# Nanobody recognition of an acidic helical site on a RelE/ParE family toxin

Binding a surface where acidic and hydrophobic residues intermingle poses a chemical problem: the nonpolar patches must be covered without stranding neighbouring carboxylates away from water or a polar partner. The target here, a type II toxin-antitoxin system RelE/ParE family toxin from Paracoccus, presented such a surface, mostly on helices. Nothing was assayed, and all structures and effects on binding were computed.

Target sequence: MGHILSEPAEEDYLQLYIEGVALFGRRQAEAYLDRLDRVLDLIGDNPLLGAVRGHLPGAPRSHLAGSHVILWDVAPDGTAFILRIRHQREDWQG

Starting nanobody: EVQLVESGGGLVQAGGSLRLSCAASGFTDNRYVTTWYRQAPGKEREWVAAITSSGGAYYADSVKGRFTISRDNSKNTVYLQMNSLKPEDTAVYYCNVVRFSGGRFIEDYWGQGTQVTVSS

Modelled complex:
Amino acid sequence: MGHILSEPAEEDYLQLYIEGVALFGRRQAEAYLDRLDRVLDLIGDNPLLGAVRGHLPGAPRSHLAGSHVILWDVAPDGTAFILRIRHQREDWQG
Amino acid sequence: EVQLVESGGGLVQAGGSLRLSCAASGFTDNRYVTTWYRQAPGKEREWVAAITSSGGAYYADSVKGRFTISRDNSKNTVYLQMNSLKPEDTAVYYCNVVRFSGGRFIEDYWGQGTQVTVSS
């Protein structure tokens, strides 16, 4: 139970903060991250949640968080291993 | 206990270069973002550039191509190399560090600022 961010997902998270600050200022960026964190918690509590993306390598699960899509695998112990956090209008399917 | 010290500011002619440093002390290994902001007299603080603890860098459009942010983890220092400086780059430059753990915001820190003045 719970979630762990992969190294790429950690970098995605930090870049999201940077972009949010640059575009909207710190308060809005922090509020967006709070909402993202709550979705990450939901996924950690319900790792079988979300749509399986069978067309992507490894068939990861996905769920929306605001304008972003969270991709994860479920580890053998039930942990949600967060693979990526990508903007939903980005070409992240390649 | 955590302190950030900016240095490298000064007076430079338009077209010149400066390298700012943000030296950090008292940090433990964590995920963090270092951001340079600047504030000119009578204006709001402006976001300039940021770098992640893993080295991912991002720039405001107004400085892209002229400024480069980098880090030296052995010295726990972030640099802002400012080239092709213009009078409108004149400001006090502030270093900010935001720390995260488990994907969550923990706390942030600010330096005292360093003055950059670009004369024509």

Residues are numbered sequentially along each chain, without an antibody numbering scheme. In the starting model, nanobody Val33, Trp47, Ala50, Val98 and Phe100 covered a hydrophobic stripe running from target Tyr13 to Ala22, with polar contacts around it. Each mutant was built from, and compared with, the running best, initially this starting design.

## 1. Thr52→Phe

In the model, Thr52→Phe left the nanobody far worse at binding the target. Thr52, in CDR2, had hydrogen-bonded to target Glu11 and rested against Leu14, whereas the mutant could not be placed reliably. A phenyl ring cannot replace that hydroxyl and was probably too bulky for the space.

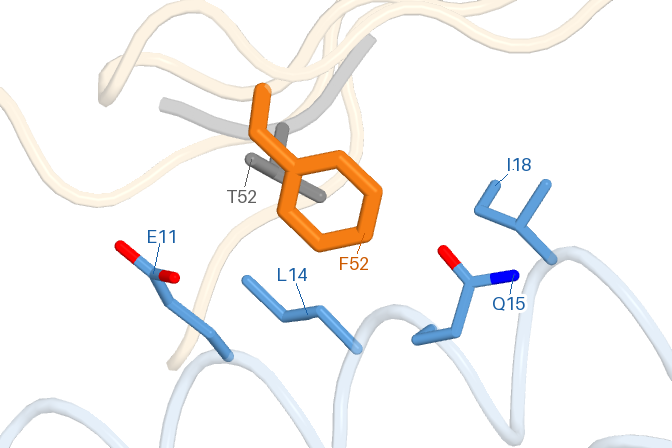
Thr52→Phe near target Glu11, Leu14, Gln15 and Ile18, with the old side chain gray, the new one orange and target residues blue. The close-ups each come from a single predicted structure, whose polar contacts are dashed; some don't hold up in repeat predictions, and the text doesn't count them.

## 2. Arg31→Asn, Ala50→Trp and Ser54→Lys

With Arg31→Asn, Ala50→Trp and Ser54→Lys, binding was predicted to be poorer. Asn31 lost the salt bridge to target Glu10, while Lys54 formed one with Glu7. Ala50 had touched only target Ile18, but Trp50 also reached Glu11, Leu14 and Gln15. The nanobody shifted, pulling its Val33 off target Tyr17 and Ile18 and its Trp47 off Val21. The large indole may have disturbed the fit, although its effect was not isolated.

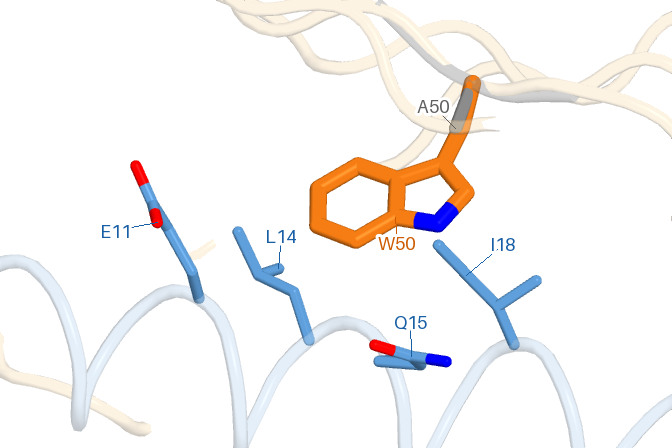
Ala50→Trp near target Glu11, Leu14, Gln15 and Ile18, with the old binder laid onto the new pose.

## 3. Arg31→Ser, Val33→His and Gly103→Tyr

With Arg31→Ser, Val33→His and Gly103→Tyr in place, the nanobody was predicted to fall far short of the running best. No trustworthy binding geometry emerged. Val33 had lain against target Leu14, Tyr17 and Ile18, an unpromising setting for a polar imidazole. Gly103 had hydrogen-bonded through its backbone to target Tyr13, where a ring might not fit. Either change could have contributed, as could losing the Arg31 salt bridge.

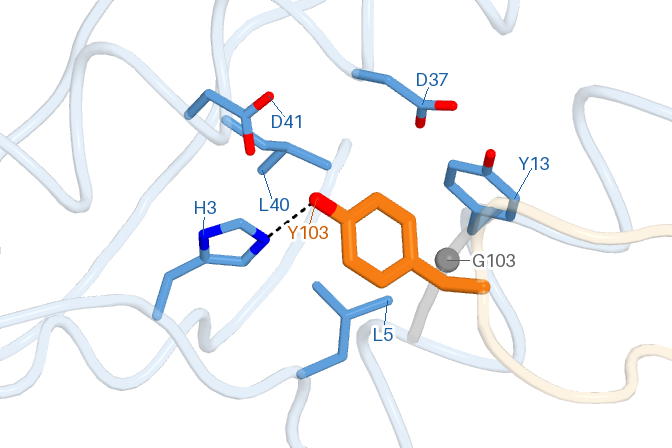
Gly103→Tyr near target His3, Leu5, Tyr13, Asp37, Leu40 and Asp41.

## 4. Phe100→Tyr and Phe105→Arg

The predicted effect of Phe100→Tyr and Phe105→Arg, both in CDR3, was to reduce affinity. Tyr100 kept contact with target Tyr13 and Leu14 but exchanged Tyr17 for Leu33. Arg105 replaced a marginal contact with a salt bridge to target Glu30, while approaching the like-charged Arg26. A hydroxyl in nonpolar surroundings and charge repulsion were both possible costs.

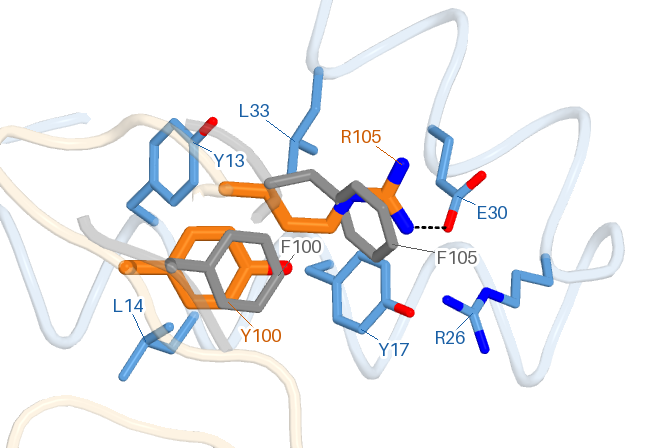
Phe100→Tyr and Phe105→Arg near target Tyr13, Leu14, Tyr17, Arg26, Glu30 and Leu33.

## 5. Ser54→Gly and Phe105→Arg

Ser54→Gly with Phe105→Arg left the nanobody better at binding in the model. Arg105 again paired with target Glu30, now also lying against it, and remained near Arg26. Gly54, like the serine, only grazed target Glu11, though it may have eased the CDR2 turn. Neither could be credited alone, but the result suggested that Tyr100 had been the previous mutant's liability. This became the running best.

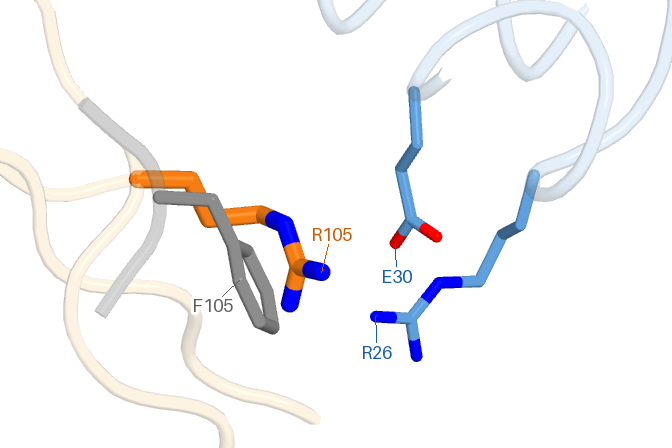
Phe105→Arg near target Arg26 and Glu30.

## 6. Val33→Tyr, Gly54→Ser and Phe100→Leu

When Val33→Tyr, Gly54→Ser and Phe100→Leu were made, predicted binding was far poorer. Tyr33 hydrogen-bonded to the backbone of target Glu11 and Leu100 reached Glu10, but both lost target Tyr17. Ser54 made no lasting contact. The nanobody moved, breaking the bond from its Thr52 to target Glu11 and separating its Ala50 from Ile18. Reshaping the hydrophobic centre probably cost more than the new contacts returned.

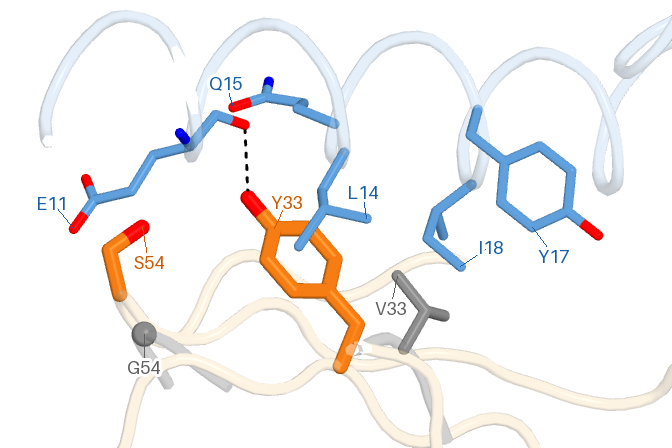
Val33→Tyr and Gly54→Ser near target Glu11, Leu14, Gln15, Tyr17 and Ile18.

## 7. Tyr58→Lys

With Tyr58→Lys in place, the nanobody was predicted to outbind the running best. The CDR2 tyrosine had hydrogen-bonded to target Gln15 and touched Ile18; the lysine lay along Glu19 and Ala22 without forming a salt bridge. Nanobody Thr52 gained contact with target Gln15 and Ile18, while Arg105 paired with Asp34 and escaped Arg26. The slimmer, flexible side chain may have let the interface settle. The mutation was carried forward.

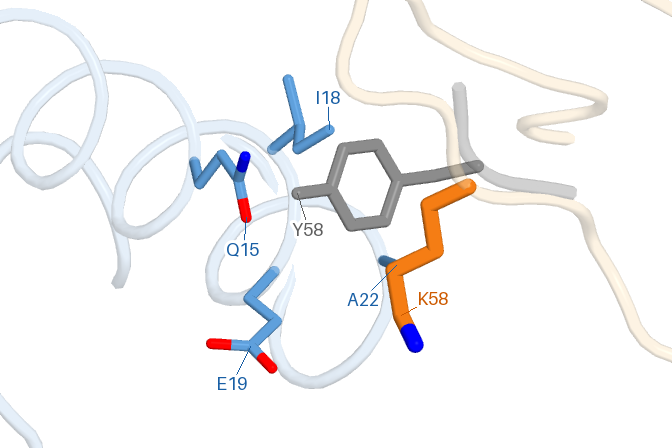
Tyr58→Lys near target Gln15, Ile18, Glu19 and Ala22.

## 8. Gly56→Ser, Ala57→Thr and Gly102→Asn

Together, Gly56→Ser, Ala57→Thr and Gly102→Asn were predicted to enhance affinity. All replaced residues that had scarcely met the target. Ser56 hydrogen-bonded to target Glu11 and Gln15, while Thr57 remained peripheral. In CDR3, Asn102 hydrogen-bonded to the backbone of target His3 and Leu5 and leaned on Ile4, a natural fit for an amide that both donates and accepts hydrogen bonds. These polar contacts plausibly explained the gain, and all three mutations entered the running best.

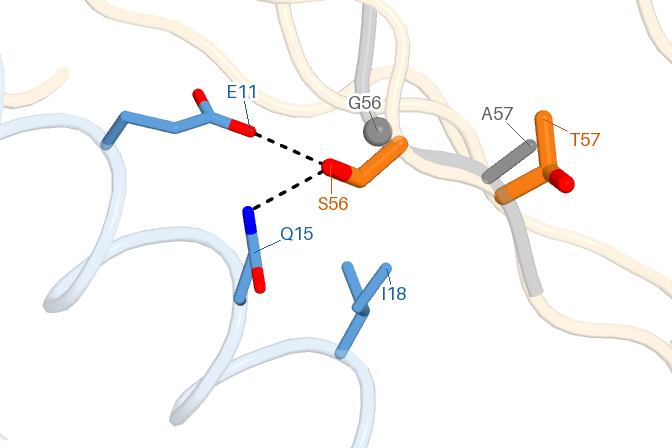
Gly56→Ser and Ala57→Thr near target Glu11, Gln15 and Ile18.

## 9. Gly55→Thr and Arg104→Gly

In the model, Gly55→Thr and Arg104→Gly made the nanobody a worse binder. Thr55 added only a glancing contact with target Glu11, and Gly104 gave up the salt bridge to Asp41. Nanobody Gly54 and Ser56 also lost hydrogen bonds to target Glu11 and Gln15, respectively. Both the missing charge and a disturbed CDR2 turn may have mattered.

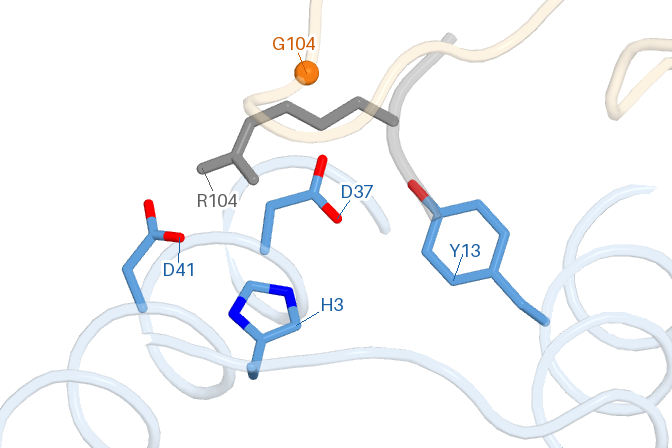
Arg104→Gly near target His3, Tyr13, Asp37 and Asp41.

## 10. Arg31→Ile

With Arg31→Ile, binding was expected to be comparable. This CDR1 position lost its salt bridge to target Glu10, but isoleucine still touched that residue and reached Leu14. Nonpolar contact apparently compensated for an ion pair that may have been worth little. The running best was unchanged.

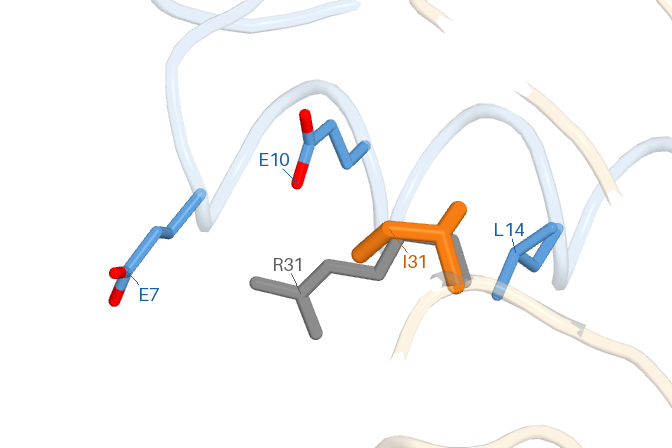
Arg31→Ile near target Glu7, Glu10 and Leu14.

## 11. Arg104→Lys

Carrying Arg104→Lys, the nanobody was predicted to roughly match the running best. Lysine preserved the salt bridge to target Asp41 and also touched Asp37, suggesting that either cation could serve here. The mutation was not retained.

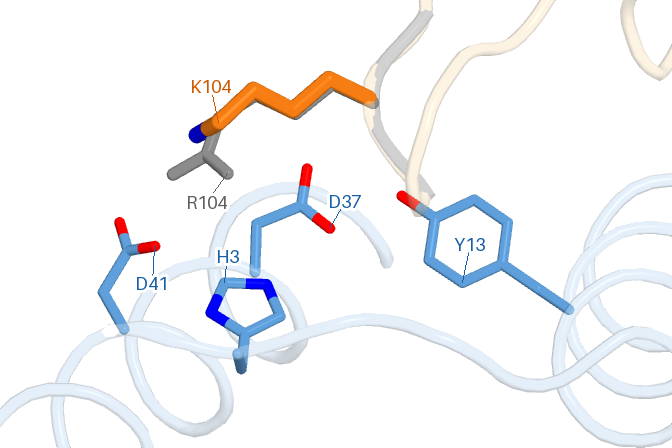
Arg104→Lys near target His3, Tyr13, Asp37 and Asp41.

## 12. Asn102→Thr and Gly103→Met

The computed effect of Asn102→Thr and Gly103→Met was to lower affinity. Neither new residue engaged the target consistently, so the hydrogen bonds to the backbone of target His3 and Leu5 and to Tyr13 disappeared. This stretch of CDR3 may have needed the amide's reach, the glycine's conformational freedom, or both.

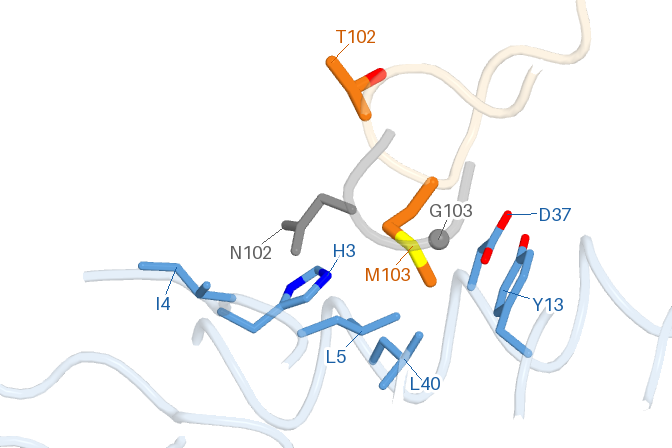
Asn102→Thr and Gly103→Met near target His3, Ile4, Leu5, Tyr13, Asp37 and Leu40.

## 13. Ser53→Asn and Asn102→Ser

Ser53→Asn with Asn102→Ser weakened binding in the model. Position 53 stayed at the fringe of the interface, near target Leu14. Ser102 only brushed target His3 and Leu5, losing the hydrogen bonds to them even with Gly103 intact. The shorter side chain was therefore the likelier cause.

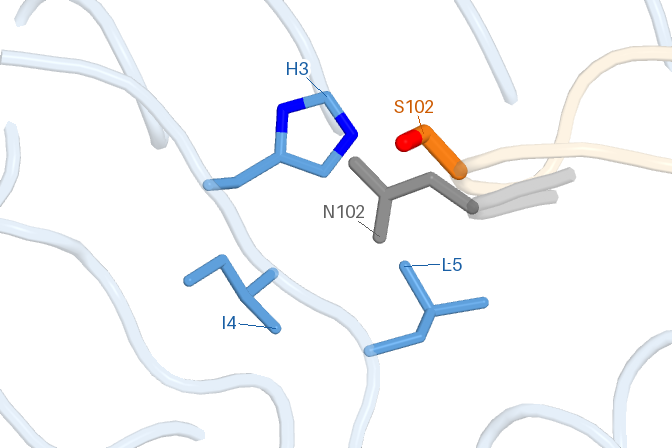
Asn102→Ser near target His3, Ile4 and Leu5.

## 14. Tyr32→Glu and Arg104→Lys

When Tyr32→Glu and Arg104→Lys were combined, predicted binding stayed about the same. Lys104 again paired with target Asp41, and Glu32, like the tyrosine, hardly reached Leu14. Since Lys104 alone had made little difference, position 32 appeared tolerant. Neither mutation was kept.

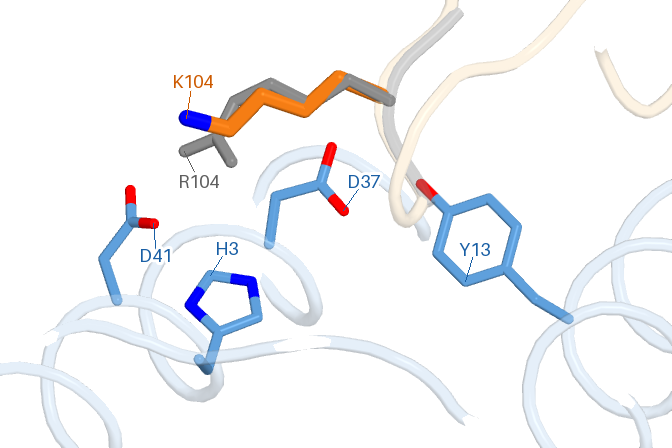
Arg104→Lys near target His3, Tyr13, Asp37 and Asp41.

## 15. Tyr32→Phe, Gly103→His and Arg104→Asp

With Tyr32→Phe, Gly103→His and Arg104→Asp in place, the nanobody was predicted to underperform the running best. Phe32 remained marginal. Asp104 replaced a salt bridge with a negative charge beside target Asp37 and Asp41, and His103 lost the bond to Tyr13. The unchanged Asn102 also came off the target strand, suggesting that repulsion, added bulk or both had displaced the loop.

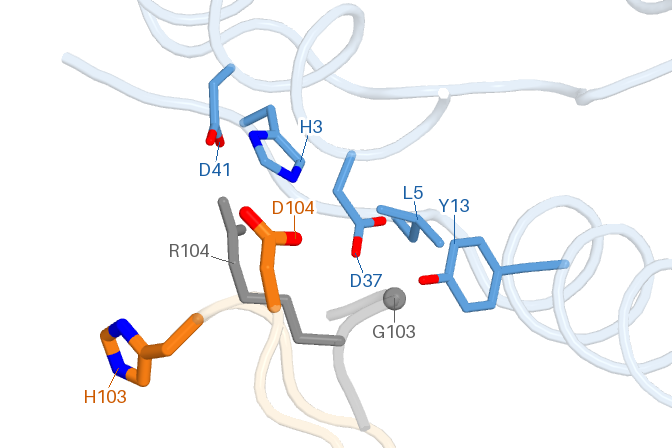
Arg104→Asp and Gly103→His near target His3, Leu5, Tyr13, Asp37 and Asp41.

## 16. Arg31→Val, Lys58→Glu and Asp108→Glu

Arg31→Val, Lys58→Glu and Asp108→Glu were predicted to be jointly neutral for affinity. Val31 touched target Glu10 and Leu14, as isoleucine had, and Glu108 preserved the salt bridge to Arg26. Glu58 kept the lysine's contacts, here with target Ile18 and Ala22, despite the like-charged Glu19 nearby. Unless other changes masked a loss, the earlier gain at position 58 owed little to positive charge. The running best stood.

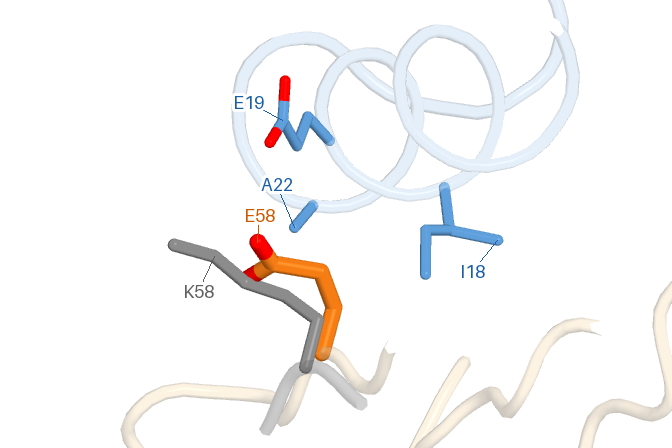
Lys58→Glu near target Ile18, Glu19 and Ala22.

## 17. Thr52→Ser, Asn96→Glu and Asn102→Arg

In the model, Thr52→Ser, Asn96→Glu and Asn102→Arg left the nanobody worse at binding. Ser52 still hydrogen-bonded to target Glu11 but, lacking a methyl group, lost Ile18. Arg102 failed to reproduce the hydrogen bonds to the target strand. These losses apparently outweighed a new salt bridge between Glu96, previously a peripheral position, and target Arg26.

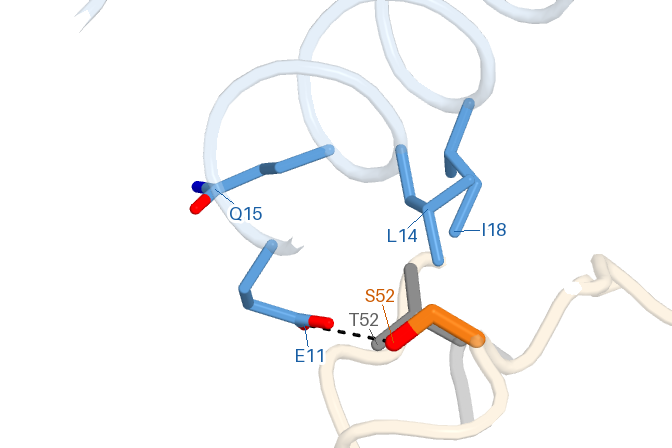
Thr52→Ser near target Glu11, Leu14, Gln15 and Ile18.

## 18. Asn30→Asp, Lys58→Arg and Arg105→Pro

With Asn30→Asp, Lys58→Arg and Arg105→Pro, binding was expected to be much the same. Position 30 stayed out of the interface. Arg58 kept contact with target Ile18 and formed a salt bridge with Glu19, while Pro105 surrendered the one with Glu30. Gain and loss may have cancelled, or neither ion pair mattered much. These mutations were not adopted.

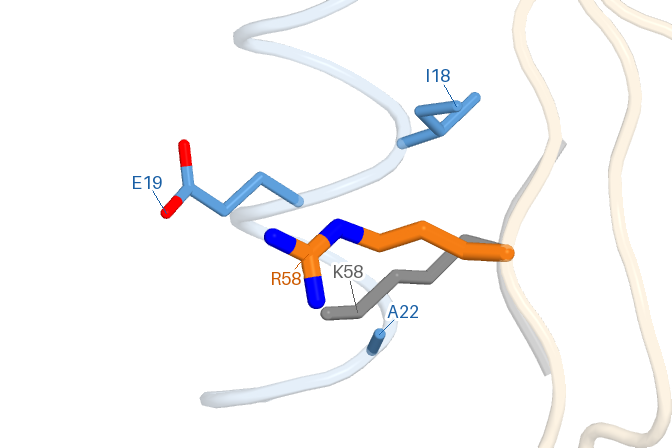
Lys58→Arg near target Ile18, Glu19 and Ala22.

## The resulting design and what the site favours

The best design overall was mutant 8, carrying Ser54→Gly, Gly56→Ser, Ala57→Thr, Tyr58→Lys, Gly102→Asn and Phe105→Arg. It was predicted to bind far better than the starting nanobody, and its interface was modelled with confidence.

Final nanobody: EVQLVESGGGLVQAGGSLRLSCAASGFTDNRYVTTWYRQAPGKEREWVAAITSGGSTKYADSVKGRFTISRDNSKNTVYLQMNSLKPEDTAVYYCNVVRFSNGRRIEDYWGQGTQVTVSS

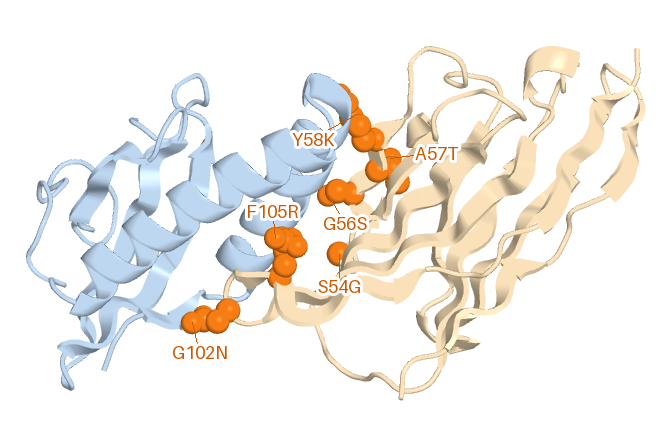
The whole final complex, with the target pale blue, the binder pale orange and side chains that differ from the start as orange spheres.

The predictions favoured a closely fitted nonpolar centre, with nanobody Val33, Ala50 and Phe100 over target Tyr13, Leu14, Tyr17 and Ile18, and Trp47 over Val21 and Ala22. Beside it, they favoured small CDR2 residues (Thr52, Gly54 and Ser56) offering hydrogen bonds to target Glu11 and Gln15, and a flexible side chain rather than tyrosine at position 58.

In CDR3, the preferred arrangement was Asn102 against the target's strand backbone, Gly103 beside target Tyr13, and arginine or lysine at 104 facing target Asp41. An acidic residue at 108 paired with target Arg26, although its necessity was untested. The salt bridges from positions 31 and 105 appeared replaceable.

The predictions argued against bulky rings at nanobody positions 33, 50 and 52, replacement of Phe100, Asn102 or Gly103, and removal or reversal of the charge at 104. Of these cautions, only the one at position 52 rested on a single mutation; the rest were inferred from combinations.